Biochemist: The target is a HigA-family addiction module antidote protein from the Vibrio harveyi group: MRSTKRKPCTVGEVLKLEFLEPLKISNADLAKAIGAHRNTVSNIINGKTALTSDLANKLAAALGNTPEFWLNIQHAVDVWDSKNTFEMTQKNIVPLVKLDSSMLAGGYALA

The starting nanobody, numbered sequentially rather than by an antibody scheme, is: QVQLQESGGGLVQPGGSLRLSCAASGTDLRFTNLGWYRQAPGKERELVASIFLSRFIDYAESVEGRFTISRDNVKNTLYLQMNSLKPEDTAMYYCRDEFKESWGQGTQVTVSS

The two are predicted to dock like this:
Amino acid sequence: MRSTKRKPCTVGEVLKLEFLEPLKISNADLAKAIGAHRNTVSNIINGKTALTSDLANKLAAALGNTPEFWLNIQHAVDVWDSKNTFEMTQKNIVPLVKLDSSMLAGGYALA
Amino acid sequence: QVQLQESGGGLVQPGGSLRLSCAASGTDLRFTNLGWYRQAPGKERELVASIFLSRFIDYAESVEGRFTISRDNVKNTLYLQMNSLKPEDTAMYYCRDEFKESWGQGTQVTVSS
């Protein structure tokens, strides 16, 4: 059971729980298939390695899905992380620009 | 382009049940992250339940044990089974494709005696 405020699943969680375990593929098998050290696969699973386009391509090729599938998972995590930290970051940075309603275009709420 | 169409809302007495449907096109529900959201008058839209793949299912605490999210991969349709409905469940219910950031039009659920 899970709360509505739960962090999105990571690439590593999906890789392990939905692909490697059900298909009985070891970390070593995957590492060999994508031409990487087994530490690379372990780091992906544990969330220590950021997903790159190159890695997304390799996972998709090895597992028979698309690079977009993996990139979408990572994007959701990045958005969630950003939303949970942006307010603090914003407090510590002096804006270089101050956008007003006339600069945003569109005309909404400007009246 | 993604199109999501909710149905199955209506008026129901407290303790009753409804099943919401979200028919999808332009996306394969097997490979996206799906959510049911609701918005009561004067309140912000809130996540009610989500489903991704086989193991990543999540529920708001307020609906846990009463609502069940599922999908039918053949019909490409997302479901929300709502049991033991309460007046506070009254809201417009929306489905969302989280990866495409696409919303359906909503279906109204009203729980009153």

Where do they meet?

Structural biologist: Mainly at a helical surface carrying the target's Val14, Leu17, Glu18, Phe69 and Ile73, beside its N-terminal loop. The binder covers it with Phe31 in CDR1, residues 52 to 56 in CDR2 and Phe99 in CDR3. All structures and outcomes here are computed, not measured.

Biochemist: Does the binder attach better with Phe31→Trp and Arg55→Ser?

Structural biologist: Yes, it is predicted to, and this candidate becomes the parent. Trp31 only grazes the target's Phe69, while Ser55 trades packing against Leu17 and Glu18 for another hydrogen bond to Glu18. Neither mutation can be credited alone.

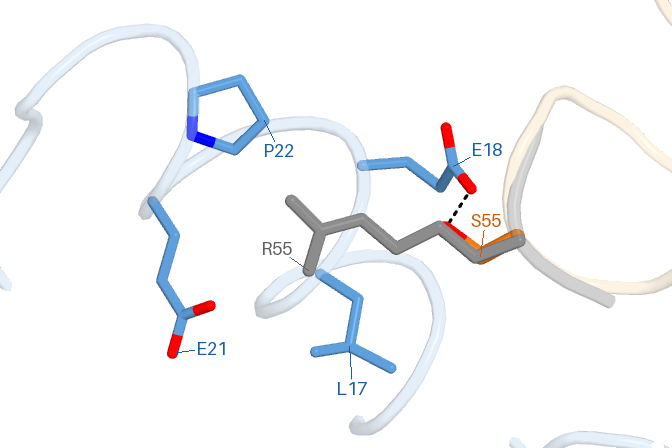
Arg55→Ser near the target's Leu17 and Glu18, with the old side chain gray, the new one orange and target residues blue. Dashes in these pictures mark polar contacts in a single prediction; the text goes by what most predictions agree on, which may be fewer bonds.

Biochemist: What do Phe52→Leu, Leu53→Gly, Ser54→Thr and Ser55→Arg do to affinity?

Structural biologist: Together they raise predicted affinity, giving a new parent. The pose shifts, and Arg55 now hydrogen-bonds to the backbone of the target's Leu17 and forms a salt bridge with Glu18. Thr54 keeps serine's hydrogen bonds. These contacts may outweigh the packing lost at 52 and 53.

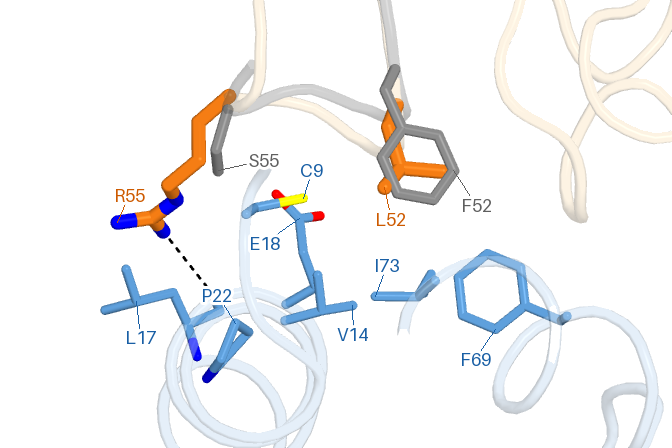
Phe52→Leu and Ser55→Arg near the target's Leu17, Glu18, Phe69 and Ile73.

Biochemist: Could Asp58→Leu and Glu98→Phe weaken the interaction?

Structural biologist: Yes, severely, in the prediction; no reliable placement emerges. Leucine cannot reproduce Asp58's salt bridge with the target's Arg6, though replacing Glu98 in CDR3 may matter too.

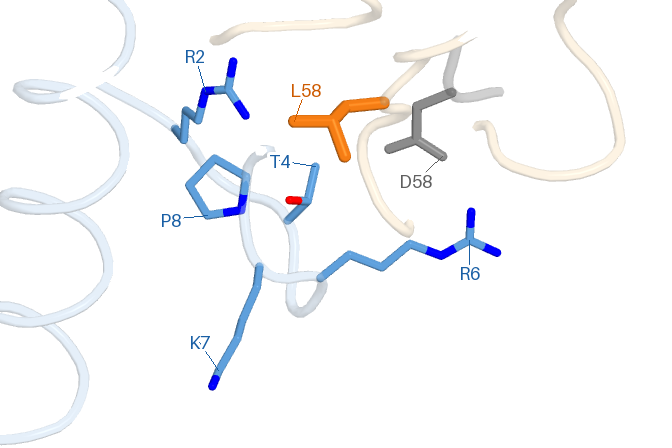
Asp58→Leu near the target's Thr4 and Arg6.

Biochemist: Is attachment better after Phe56→Met and Arg96→His?

Structural biologist: No, it is modelled as far poorer. Phe56 lies against the target's Cys9, Glu13, Val14, Leu17 and Glu18; methionine misses Val14 and Glu18, and the binder's Arg55 loses Leu17. A broad ring may fit better, although losing Arg96, which skims the target's Arg2, could contribute.

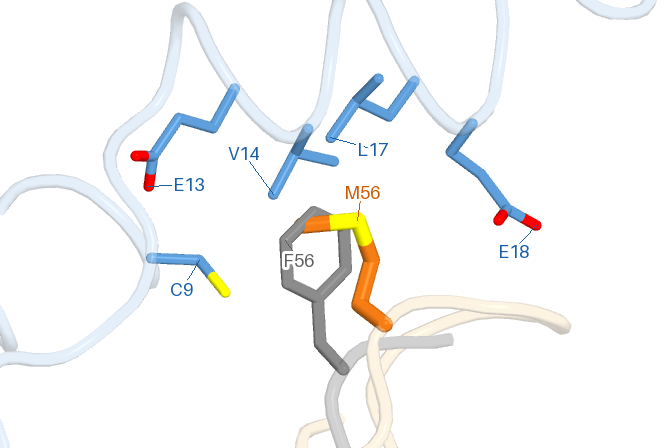
Phe56→Met near the target's Cys9, Val14 and Leu17.

Biochemist: How do Leu52→Met and Glu98→Ser affect affinity?

Structural biologist: They lower it, by prediction. Met52 keeps the target's Ile73 but loses Phe69, Ser98 has no stable partner, and the binder's Arg55 loses its salt bridge.

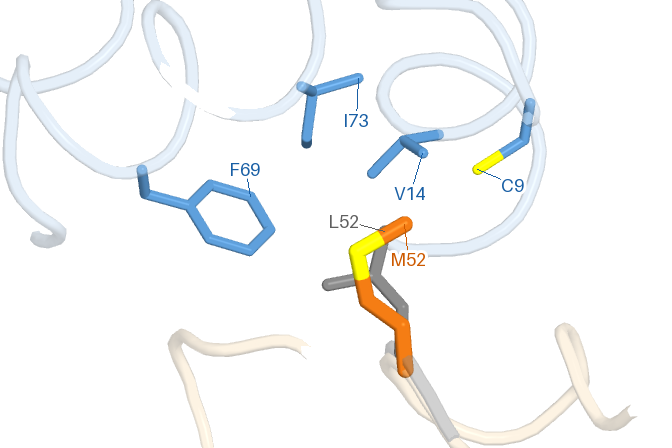
Leu52→Met near the target's Phe69 and Ile73.

Biochemist: Might Leu52→Glu, Phe56→Tyr, Asp58→Pro and Arg96→Thr loosen the complex?

Structural biologist: Yes, a large loss is expected, and the binding geometry becomes uncertain. A charge against the target's hydrophobic Phe69 and Ile73 is one suspect among several.

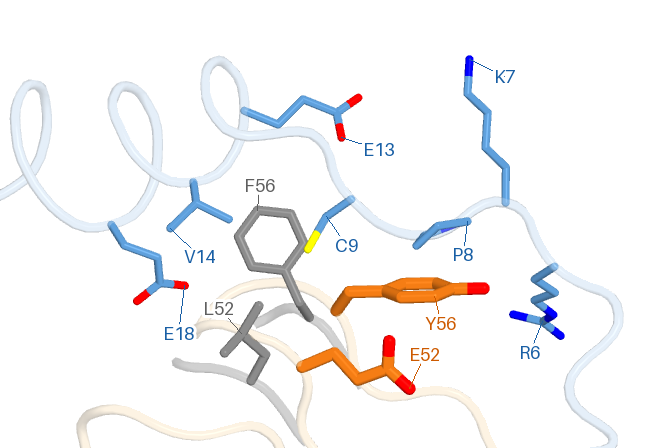
Phe56→Tyr and Leu52→Glu, overlaid on the parent's pose, near the target's Cys9, Val14 and Glu18.

Biochemist: Do Gly53→Leu and Thr54→Lys improve attachment?

Structural biologist: No, it is predicted to be about as before, so the parent stays. Leu53 gains packing with the target's Glu18, Phe19 and Phe69, but Lys54 keeps only the backbone hydrogen bond to Glu18, and Arg55's salt bridge goes. Gains and losses may cancel.

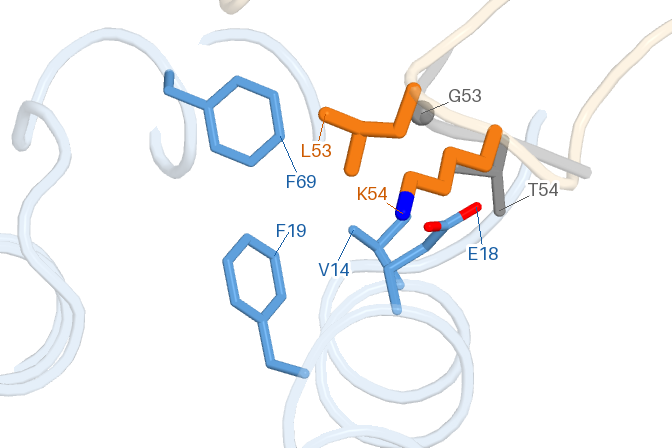
Gly53→Leu and Thr54→Lys near the target's Glu18, Phe19 and Phe69.

Biochemist: What does Thr32→Leu do to affinity?

Structural biologist: It sharply lowers computed affinity. Thr32 hardly reaches the target's Phe69, and leucine makes no lasting contact. Yet the binder's Trp31 loses Phe69 and its Phe99 loses Ile73, suggesting that threonine helps position the loops.

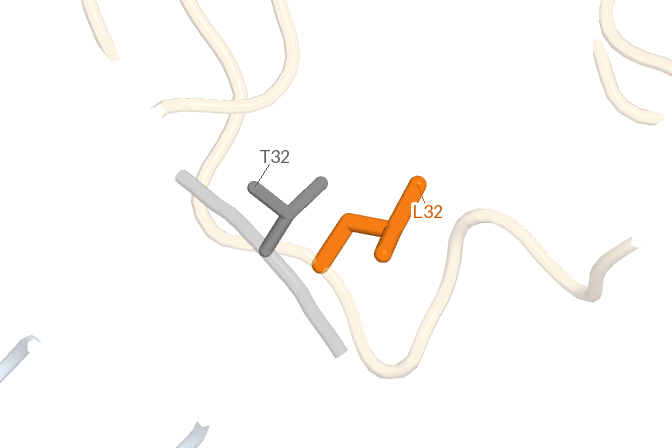
Thr32→Leu, with no target residue close enough to draw.

Biochemist: Could Phe99→Trp weaken binding?

Structural biologist: Unlikely; predicted binding stays similar. The larger ring keeps the target's Asn72 and Ile73 and adds Phe69, without clear benefit, so phenylalanine remains.

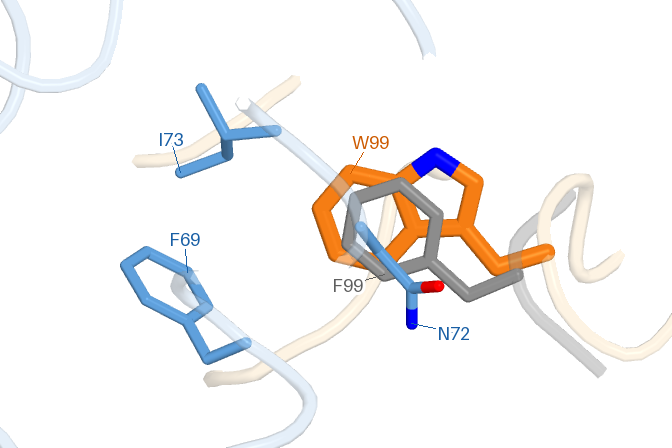
Phe99→Trp near the target's Phe69, Asn72 and Ile73.

Biochemist: Does the binder hold better with Glu98→His?

Structural biologist: No, it is expected to hold far less well. Glu98 only brushes the target's Arg2; histidine instead brushes Asn72, His75 and Ala76, and neighbouring Phe99 loses Ile73. Perhaps glutamate sustains CDR3's shape or complements the basic N-terminus.

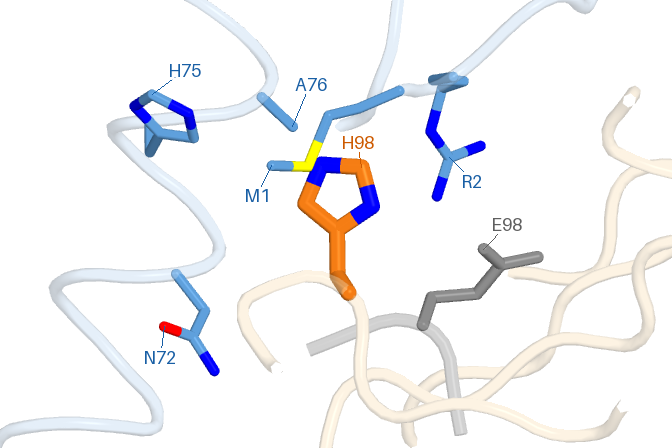
Glu98→His near the target's Arg2, Asn72 and Ala76.

Biochemist: And affinity after Asp58→Glu?

Structural biologist: Essentially unchanged in the model, so aspartate stays. The longer acid exchanges the salt bridge with the target's Arg6 for a hydrogen bond to Thr4, so that bridge seems replaceable.

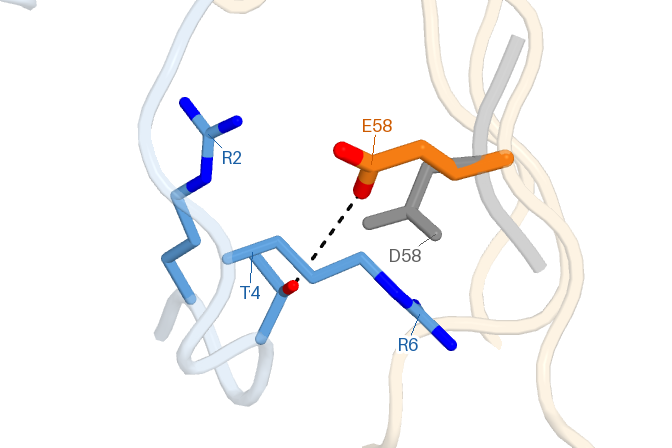
Asp58→Glu near the target's Thr4 and Arg6.

Biochemist: Could Trp31→Phe weaken the interaction?

Structural biologist: Yes, that is the prediction. In this parent, Trp31 spans the target's Phe19, Asn65 and Phe69, whereas phenylalanine retains only Asn65. The larger ring seems needed to reach the target's aromatics.

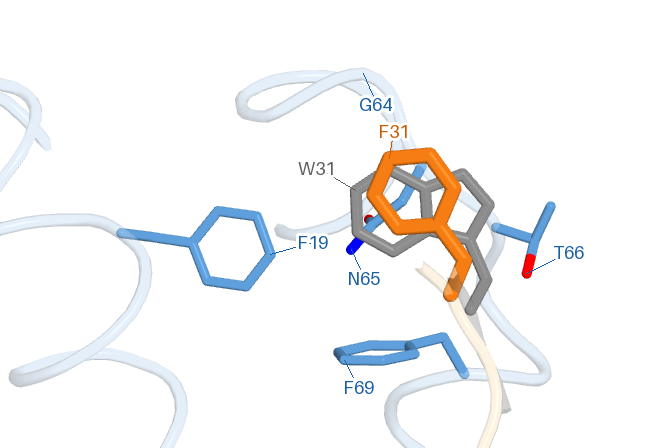
Trp31→Phe near the target's Phe19, Asn65 and Phe69.

Biochemist: Is attachment better with Phe56→Ile and Phe99→Leu?

Structural biologist: No, it is computed to be much worse, with no dependable docking. Both replacements remain hydrophobic, so ring size or shape probably matters at one or both positions.

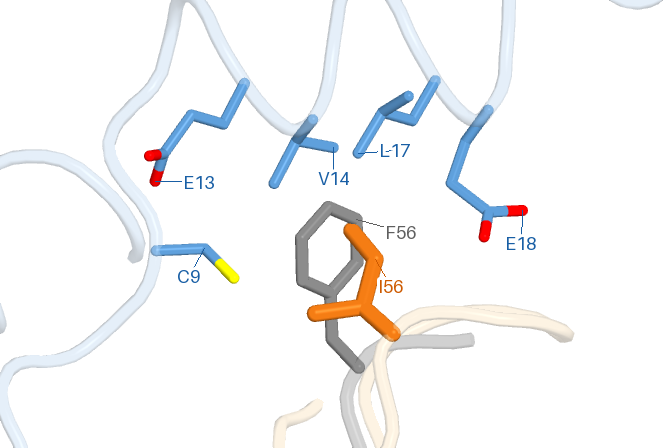
Phe56→Ile near the target's Cys9, Val14 and Leu17.

Biochemist: What happens to affinity with Leu52→Pro, Thr54→Asn, Phe56→Asn and Phe99→Val?

Structural biologist: Predicted affinity falls steeply, and the model cannot settle on an arrangement. Much of the hydrophobic contact surface is removed at once, and proline may distort CDR2.

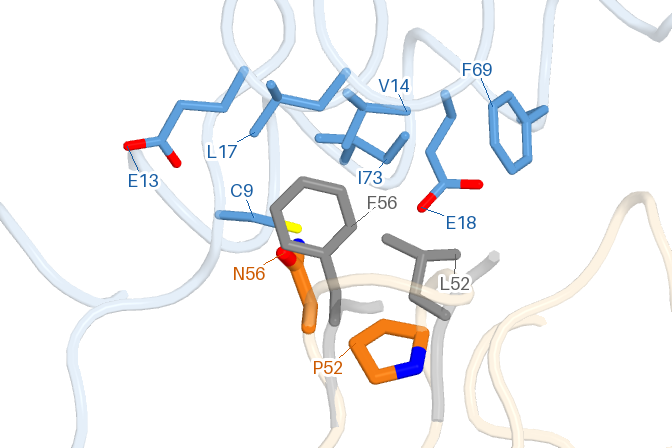
Phe56→Asn and Leu52→Pro, overlaid on the parent's pose, near the target's Val14, Leu17 and Phe69.

Biochemist: Could Asn33→Arg weaken binding?

Structural biologist: Unlikely; it is predicted to strengthen it, and this becomes the parent. Asn33 has no persistent contact, and arginine sits near the target's like-charged Arg2, which cannot explain a gain. The binder's Leu52 now also reaches Cys9 and Val14, so the benefit may be indirect.

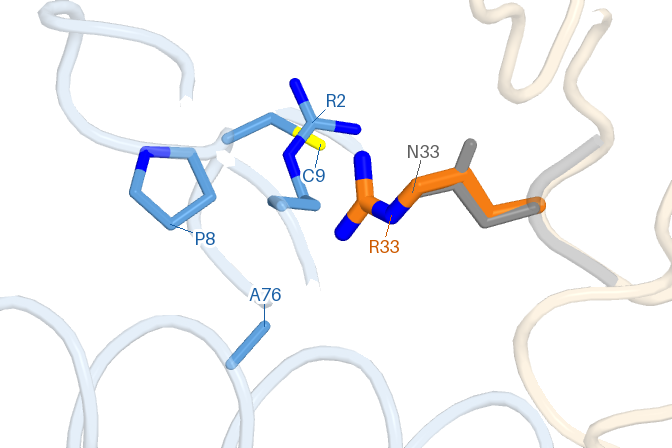
Asn33→Arg near the target's Arg2, Pro8 and Cys9.

Biochemist: Does Phe99→Ser improve attachment?

Structural biologist: No, modelled attachment is weaker. Phe99 covers the target's Phe69, Asn72 and Ile73, while serine scarcely reaches Asn72. The binder's Leu52 also loses Cys9 and Val14, suggesting that the ring supports packing beyond its own.

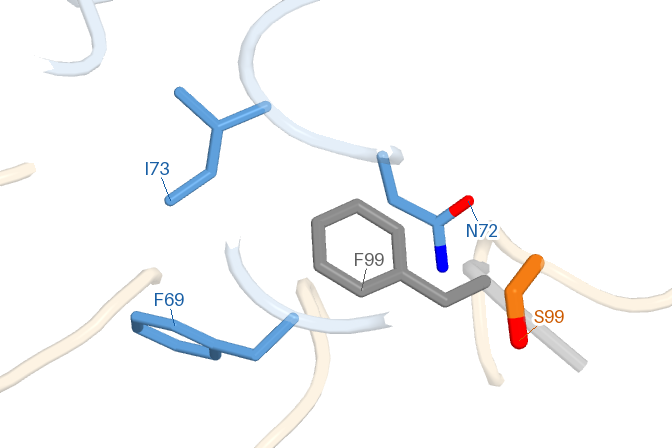
Phe99→Ser near the target's Phe69, Asn72 and Ile73.

Biochemist: What do Arg33→Ile and Leu52→Ser do to affinity?

Structural biologist: They greatly lower predicted affinity, leaving no credible bound position. Serine is probably too small and polar for leucine's hydrophobic niche, but Arg33 is lost too.

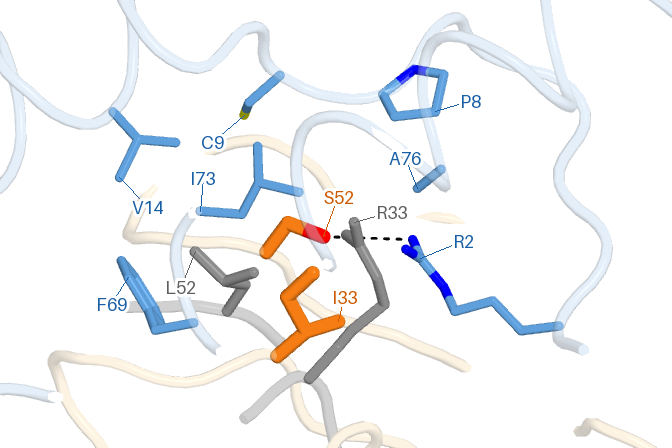
Leu52→Ser and Arg33→Ile near the target's Arg2, Cys9, Phe69 and Ile73.

Biochemist: Might Leu52→Met and Asp58→Asn weaken the interaction?

Structural biologist: Yes, it is expected to weaken. Met52 keeps the target's Ile73 but loses Cys9, Val14 and Phe69, and neutral Asn58 cannot form the salt bridge with Arg6. Either could be responsible.

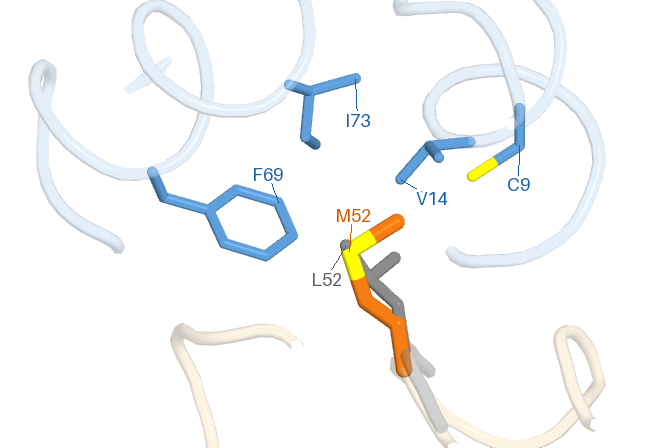
Leu52→Met near the target's Cys9, Val14, Phe69 and Ile73.

Biochemist: Which design is best overall?

Structural biologist: The one carrying Phe31→Trp, Asn33→Arg, Phe52→Leu, Leu53→Gly and Ser54→Thr, with Arg55 restored. It is predicted to bind far better than the start, with a confidently modelled interface: QVQLQESGGGLVQPGGSLRLSCAASGTDLRWTRLGWYRQAPGKERELVASILGTRFIDYAESVEGRFTISRDNVKNTLYLQMNSLKPEDTAMYYCRDEFKESWGQGTQVTVSS

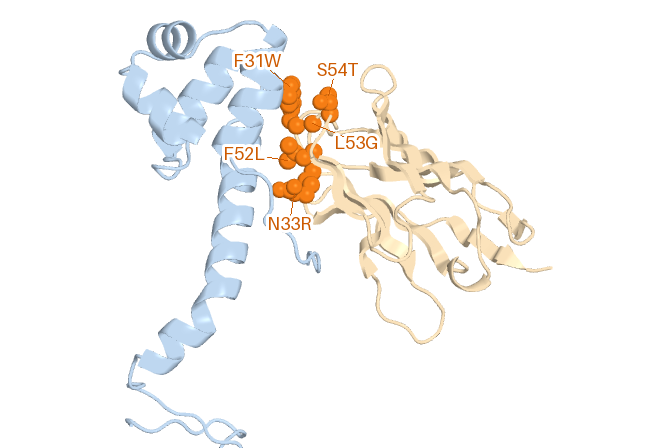
The final complex, with the target pale blue, the binder pale orange and side chains differing from the start as orange spheres.

Biochemist: So what does this target want?

Structural biologist: The predictions favor hydrophobic cover over its Cys9, Val14, Phe19, Phe69 and Ile73, from the binder's Trp31, Leu52, Phe56 and an aromatic at 99. Alongside, they favor Thr54 and Arg55 bonding to the target's Glu18, an acid at 58 near its N-terminal loop, and Arg33, apparently acting indirectly.

They disfavor shrinking the rings at 31 and 99. Candidates replacing Leu52 or Phe56 also fare worse, though always with other mutations present. Finally, they favor keeping the binder's Thr32 and Glu98, where a single substitution is very costly despite little direct contact.